# Reading the interface between a minibinder and a CheY-like receiver

The surface this binder covers is largely helical, with leucine and isoleucine side chains lying among lysines, and a neighboring loop that adds proline and methionine. It belongs to the target, FOG: CheY-like receiver, from Alistipes. The binder is an 80-residue miniprotein that meets it with its second and third helices.

Target sequence: MTDNNTSERKPLILIAEDVESNYKLLEIILKKEYDLLWAKNGKEAVAYALSHNPDAVLMDIKMPVMDGIEALKEIRLHTDSLPVIMQTAYAFDTDRRVAEEAGCNGFITKPVMPRELKMYLDKYLTK

Starting binder sequence: MISLRALKQEVKNLEKDTKDFKAFAAKMKGKKGRRMVIERGEALADRLYAALKQASAHNNKKIYDQLLDLLEQVKDVEPN

Co-folded model of the target and the binder:
């Protein structure tokens, strides 16, 4: 079946975020342009990334059950082409380096600002 | 980081300004009116994002949730 690449379908964004209010902020930012799928821990994030074919992942580093770095590493065992943008409360250089070494495509400090998020999504999704 | 008292005052200002924005947007017509609504809405949203950052720095969930509600109200306005 020909993909809807040239049609008006919304890209699917997987959001891995365990705190409801942080998810709500992302929903407000994204809901008009994207379909959203919510994972509440790293284990769900891996499962959904591999089963629902999202077009990009926004992944919180700190989550229960499996953290975002662990989840990113698991996803990268199966695909290196899925854009994964990491989110963290801390902007220490070591956190950025660890995420980059694990294979993330972008890195944002929380609370997520629309301009920075849109720059990453435009880079990876609208071409 | 601003003080918590200053943040609480800004929340009150944002509540009023959101209400005023919605009334303003409801009255605007045409291409010029649409542009004015978009510009004013974006400016108000920028203030709301800045306040959300302050509420997060204070670990104040009640204020954070209030600001999310206001932000959703602003973002839901459809210019016409």

Every structure here is modeled, and every verdict on binding is a prediction drawn from those models, not a measurement. Each candidate makes one edit to the template, the best design up to that point.

## The target's loop and the region around its S21

The first candidate changes S to W at position 56, in binder helix 2, and comes out far ahead in the prediction. The serine rests against target P111 alone, whereas the tryptophan reaches K110 as well, and binder K53 gains contact with target M113. The broad indole ring probably covers loop surface that a serine leaves exposed. W56 joins the template.

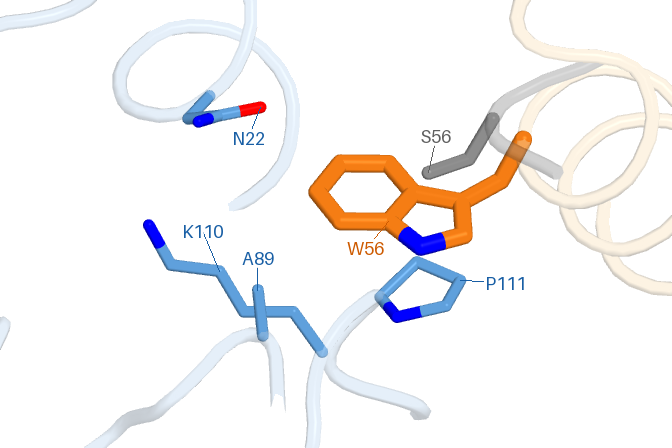
S to W at position 56, with the old side chain in gray, the new one in orange, and target N22, A89, K110 and P111 in blue. Each close-up shows one of several predicted models, with close polar atoms joined by dashes; only those that persist from model to model count as bonds in the text.

With Y to F at position 64, in helix 3, predicted binding is stronger. Either ring lies against target S21, but after the edit binder D65 also forms a hydrogen bond to that serine. Removing the tyrosine hydroxyl may let the neighboring polar groups settle into a better arrangement. F64 is carried forward alongside W56.

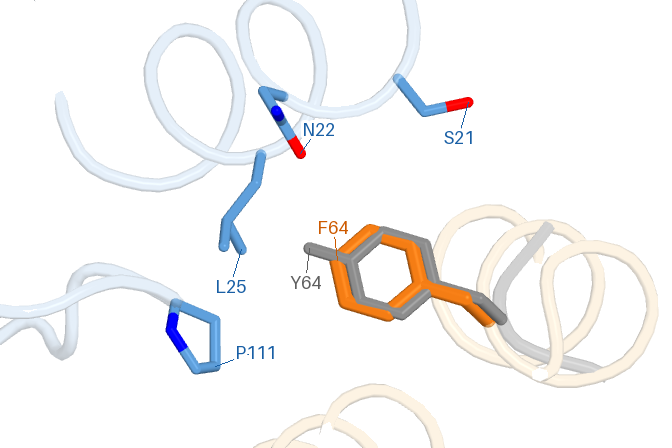
Y to F at position 64, with target S21, N22, L25 and P111.

## Along the target's helix and across to its loop

Changing E to H at position 72, in helix 3, is expected to reduce affinity sharply. The glutamate forms salt bridges with target K24 and K31 and leans on I28, although it also sits near the like-charged target E27. Histidine only grazes I28 and K31. Being mostly uncharged at neutral pH, it is probably a poor partner for the lysines.

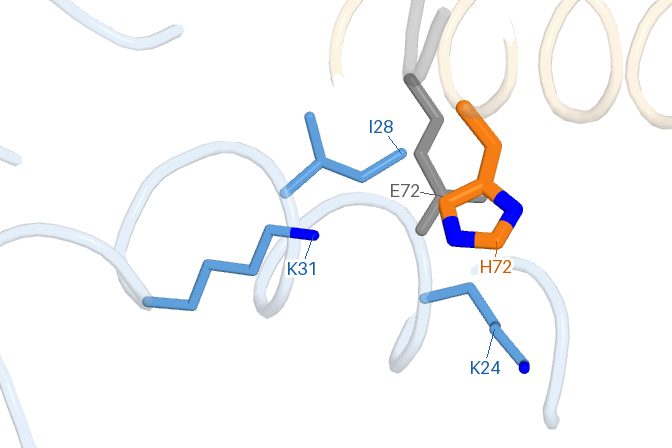
E to H at position 72, with target K24, I28 and K31.

The edit L to P at position 52, in helix 2, is predicted to be severely damaging. The leucine makes only glancing contact with target L25 and P111, yet with proline the binder cannot be placed reliably on the target. Proline lacks the backbone amide hydrogen that a helix uses for hydrogen bonding, so it may distort the segment carrying binder K53 and W56.

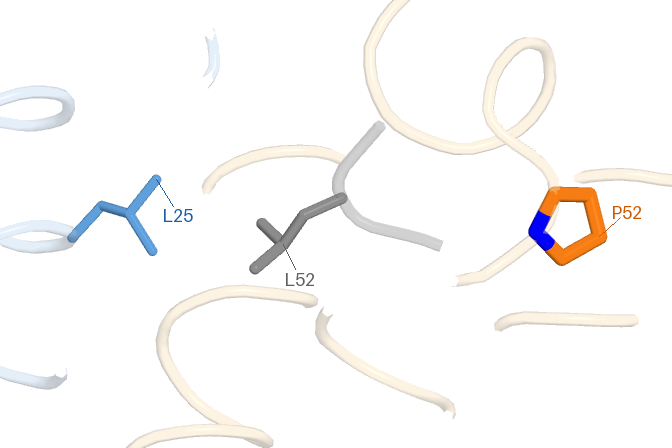
L to P at position 52, laid onto the template's pose, with target L25.

A candidate with L to E at position 71, in helix 3, falls far behind in the prediction. The leucine sits against target I28, while the glutamate version has no dependable bound model. A likely reason is the cost of pulling a carboxylate out of water and placing it against a hydrocarbon side chain that offers no compensating charge.

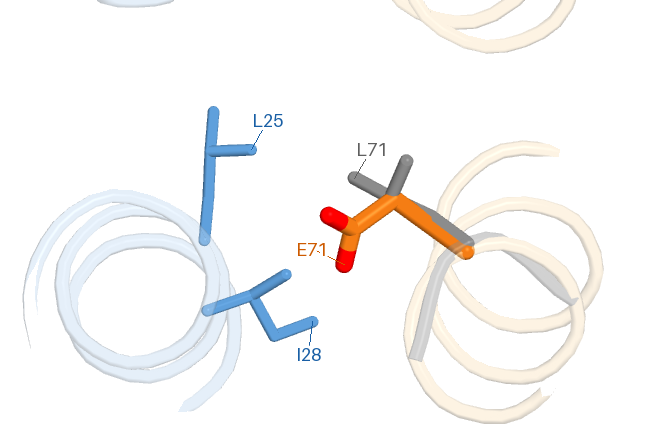
L to E at position 71, laid onto the template's pose, with target L25 and I28.

For K to M at position 53, in helix 2, predicted binding is much weaker. The template's lysine lies against target M113, and with methionine the binder's placement becomes uncertain. Methionine would seem able to provide similar packing, so the contacts do not explain this result.

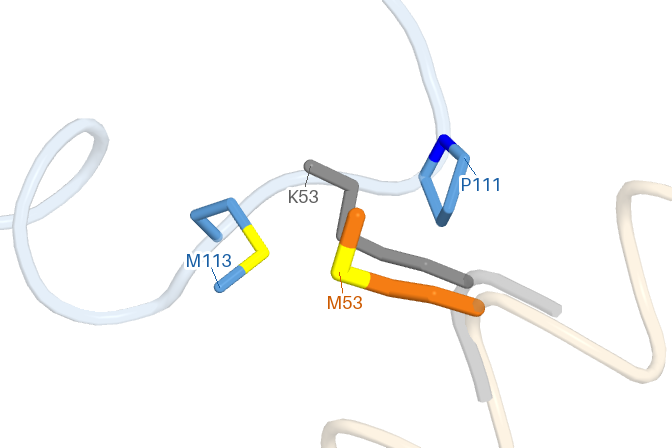
K to M at position 53, with target P111 and M113.

Changing W to D at position 56 is expected to hurt badly. In the current template, the tryptophan spreads across target N22, A89, K110 and P111. With aspartate, the binder adopts a different pose, in which this residue merely brushes target I28. A short, charged side chain presumably cannot replace the wide ring that seats helix 2 against the loop.

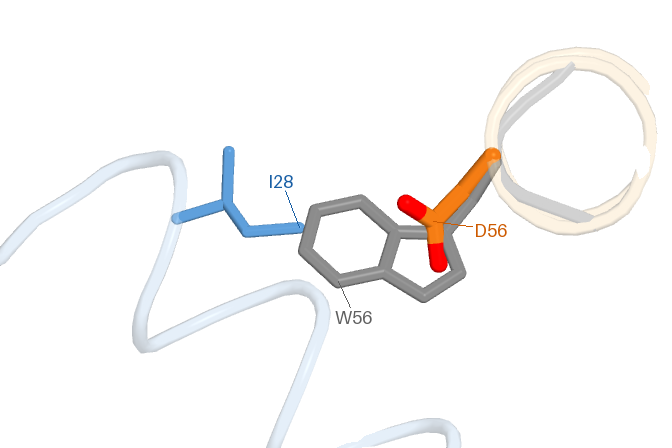
W to D at position 56, with the old binder laid onto the new pose and target I28 drawn.

The edit K to R at position 75, in helix 3, is predicted to be tolerated, with essentially no change in binding. Arginine keeps the lysine's packing against target I28 and its backbone hydrogen bond to target K32, while coming near the positive charge of target K118. Either long, basic side chain seems able to do this job. The template retains K75.

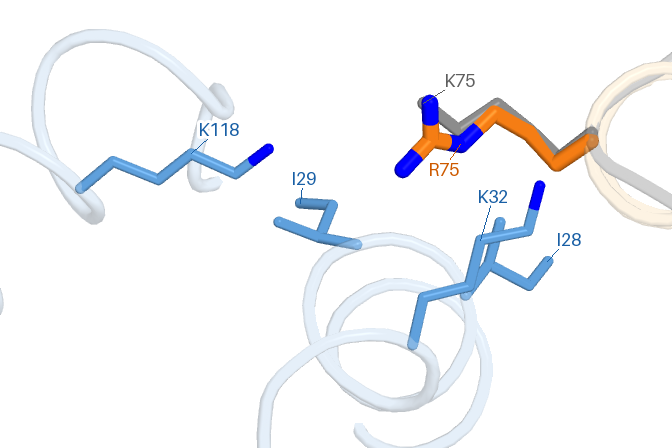
K to R at position 75, with target I28, I29, K32 and K118.

With L to K at position 68, in helix 3, the candidate comes out far behind in the prediction. The leucine nestles against target S21, K24 and L25, whereas the lysine version yields no trustworthy bound arrangement. Lysine would bring a positive charge beside target K24 and onto the nonpolar L25, and either could disfavor the complex.

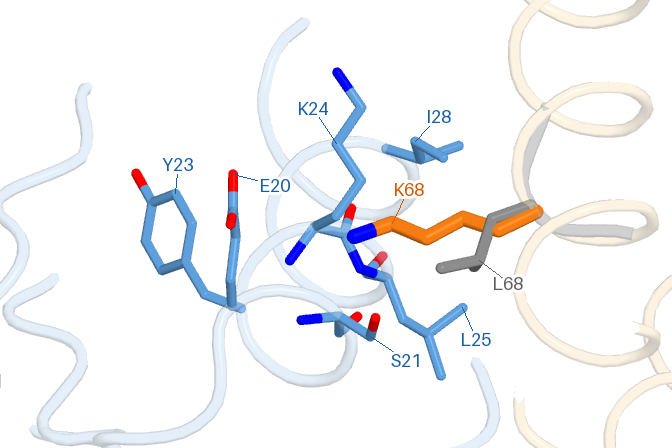
L to K at position 68, laid onto the template's pose, with target residues including S21, K24, L25 and I28.

## The target's K24 and K31

Changing E to Q at position 72 is expected to reduce affinity greatly. Glutamine still touches target K24 and I28, but the salt bridges to K24 and K31 are gone, and binder W56 loses its contact with target N22. Because glutamine is nearly the same size and shape as glutamate, this comparison points to the negative charge as the feature that matters.

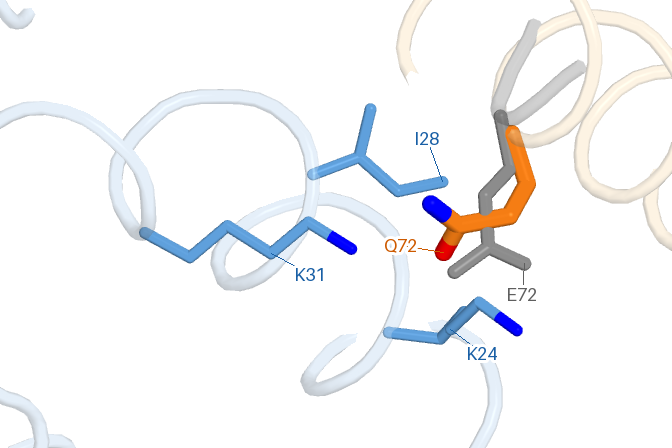
E to Q at position 72, with target K24, I28 and K31.

One helical turn along, D to T at position 76 is predicted to be highly damaging. The aspartate forms a salt bridge with target K31, and with threonine the model settles on no convincing placement. Threonine cannot supply that charge pairing, which suggests that the acid helps secure this part of helix 3 to the target.

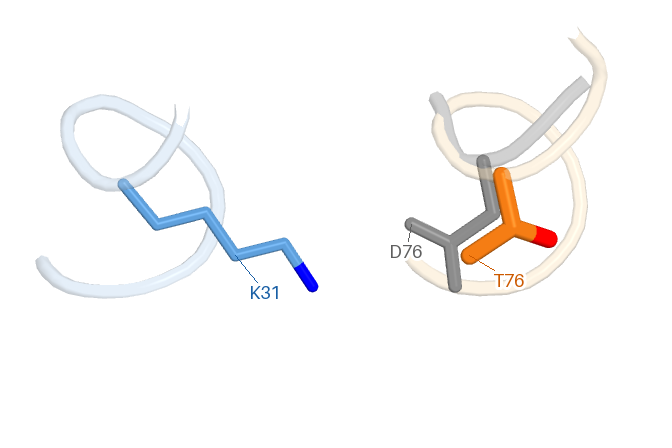
D to T at position 76, laid onto the template's pose, with target K31.

For E to W at position 72, predicted binding is far weaker. Tryptophan lies against target E27, I28 and K31, but gives up the glutamate's salt bridges to K24 and K31. Covering surface apparently does not repay the lost charge pairing here. Compare binder position 56, where the predictions favor the same ring: a side chain's value depends on what it faces.

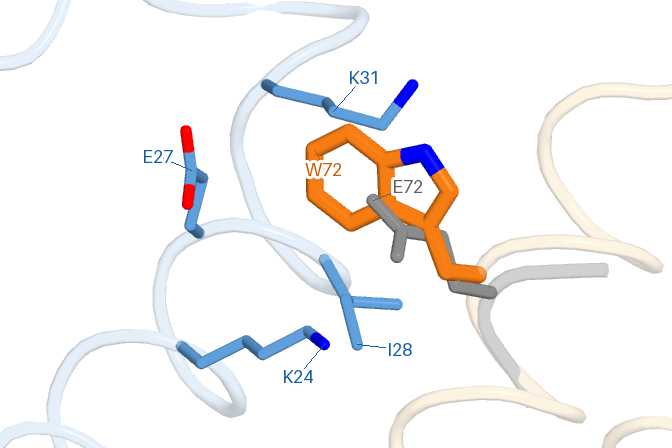
E to W at position 72, with target K24, E27, I28 and K31.

## The contact face of binder helix 2

The edit K to L at position 53 is expected to hurt a great deal. The lysine contacts target M113, while the leucine version has no well-defined position on the target. Leucine and methionine both remove a positive charge, so that charge may matter in some way that the contacts do not reveal.

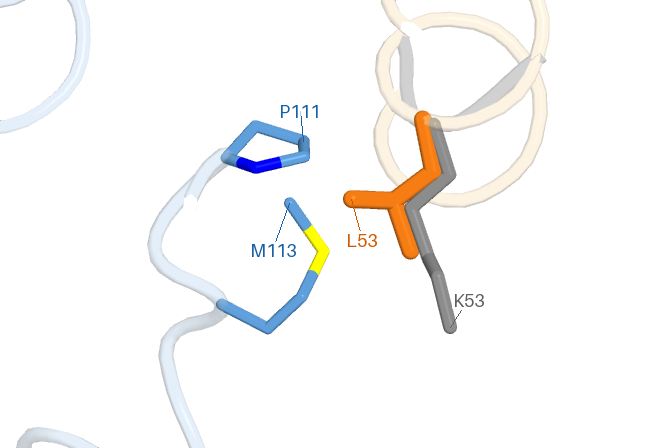
K to L at position 53, laid onto the template's pose, with target P111 and M113.

A candidate carrying W to V at position 56 lands far behind in the prediction. The tryptophan's contacts with target N22, A89, K110 and P111 disappear, and valine meets target I28 in an altered pose. Nonpolar character alone therefore seems insufficient. Serine, aspartate and valine are all much smaller than tryptophan, which suggests that reach and a broad face are what count.

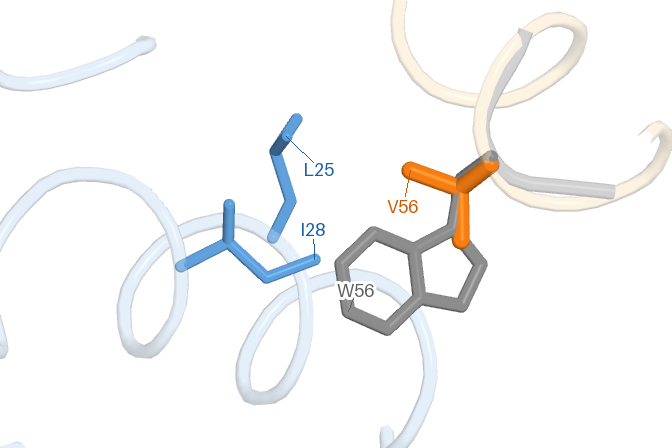
W to V at position 56, with the old binder laid onto the new pose and target L25 and I28 drawn.

Changing L to I at position 52 is expected to enhance affinity. Where leucine only skims target L25 and P111, isoleucine makes fuller contact with L25. These side chains have the same atoms, but isoleucine branches closer to the backbone, which may put its bulk where the target can meet it. I52 enters the template, joining W56 and F64.

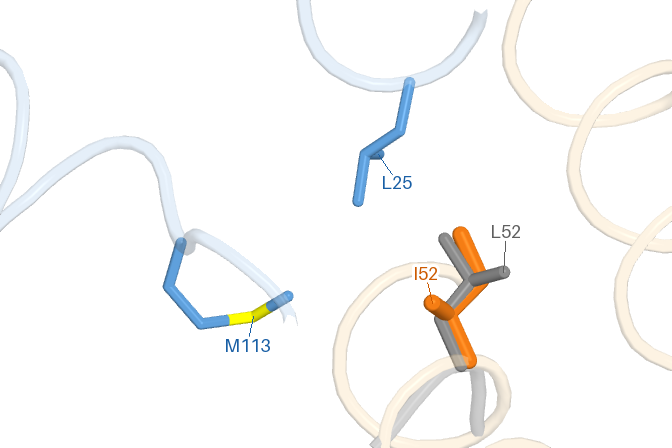
L to I at position 52, with target L25 and M113.

## Binder helix 3 and the surroundings of the interface

With E to I at position 72, predicted binding is much weaker than for the updated template. Isoleucine keeps the contact with target I28 but cannot form salt bridges to K24 and K31. Elsewhere, binder Y49 gains contact with target L25, binder K53 moves from target M113 to P111, and binder D65 loses its hydrogen bond to target S21. As with histidine, glutamine and tryptophan, the missing negative charge is the likeliest cause.

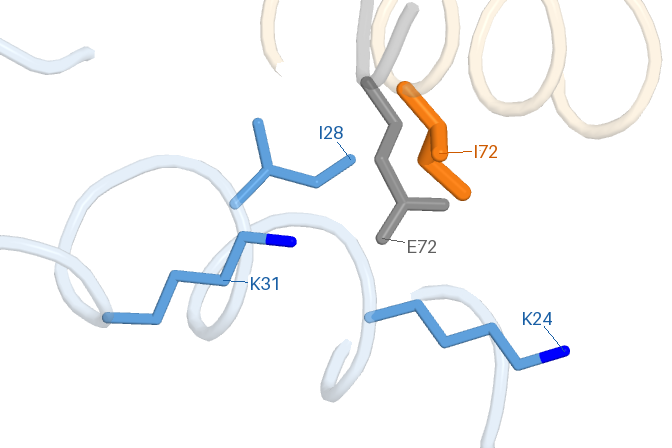
E to I at position 72, with target K24, I28 and K31.

The edit N to D at position 13, in helix 1, comes out about level in the prediction. Neither side chain makes lasting contact with the target, so the added charge probably has little to act on across the interface. The template keeps N13.

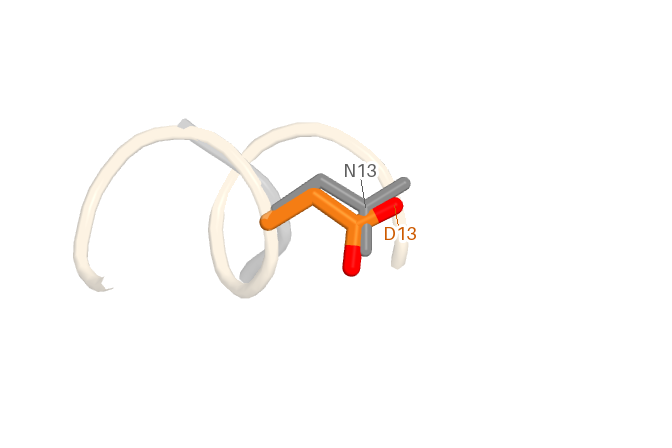
N to D at position 13, with no target residue near enough to be drawn.

## The whole interface

The best design in the series combines S to W at position 56, Y to F at position 64 and L to I at position 52. Its predicted binding is far stronger than that of the starting design, and its interface is modeled with confidence.

Final binder sequence: MISLRALKQEVKNLEKDTKDFKAFAAKMKGKKGRRMVIERGEALADRLYAAIKQAWAHNNKKIFDQLLDLLEQVKDVEPN

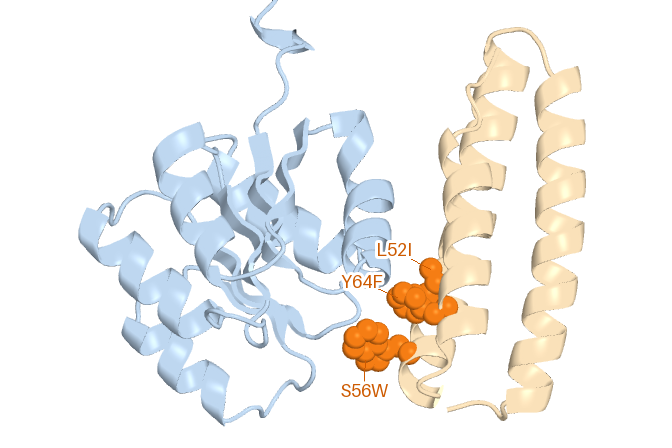
The whole final complex, with the target in pale blue, the binder in pale orange and the side chains that differ from the start as orange spheres.

On binder helix 2, the predictions favor a large aromatic side chain at position 56, where tryptophan covers target N22, K110 and P111. They favor isoleucine at position 52 against target L25, and lysine at position 53 beside target M113. Binder Y49 rests on target I29, M113 and P114, although no candidate tests an alternative there.

On helix 3, they favor nonpolar packing with acidic residues alongside. Binder L68 and L71 cover the patch formed by target L25 and I28, while binder F64 sits against target S21, which also hydrogen bonds with binder D65. Binder E72 pairs with target K24 and K31, and binder D76 with target K31. Position 75 accepts either lysine or arginine.

The predictions argue against putting charge at binder positions 68 and 71, removing the acids at 72 and 76, shrinking the side chain at 56, making 53 nonpolar, or placing proline in the helix at 52. Overall, they favor a binder that fits closely over the target's nonpolar patches and meets its K24 and K31 with negative charge.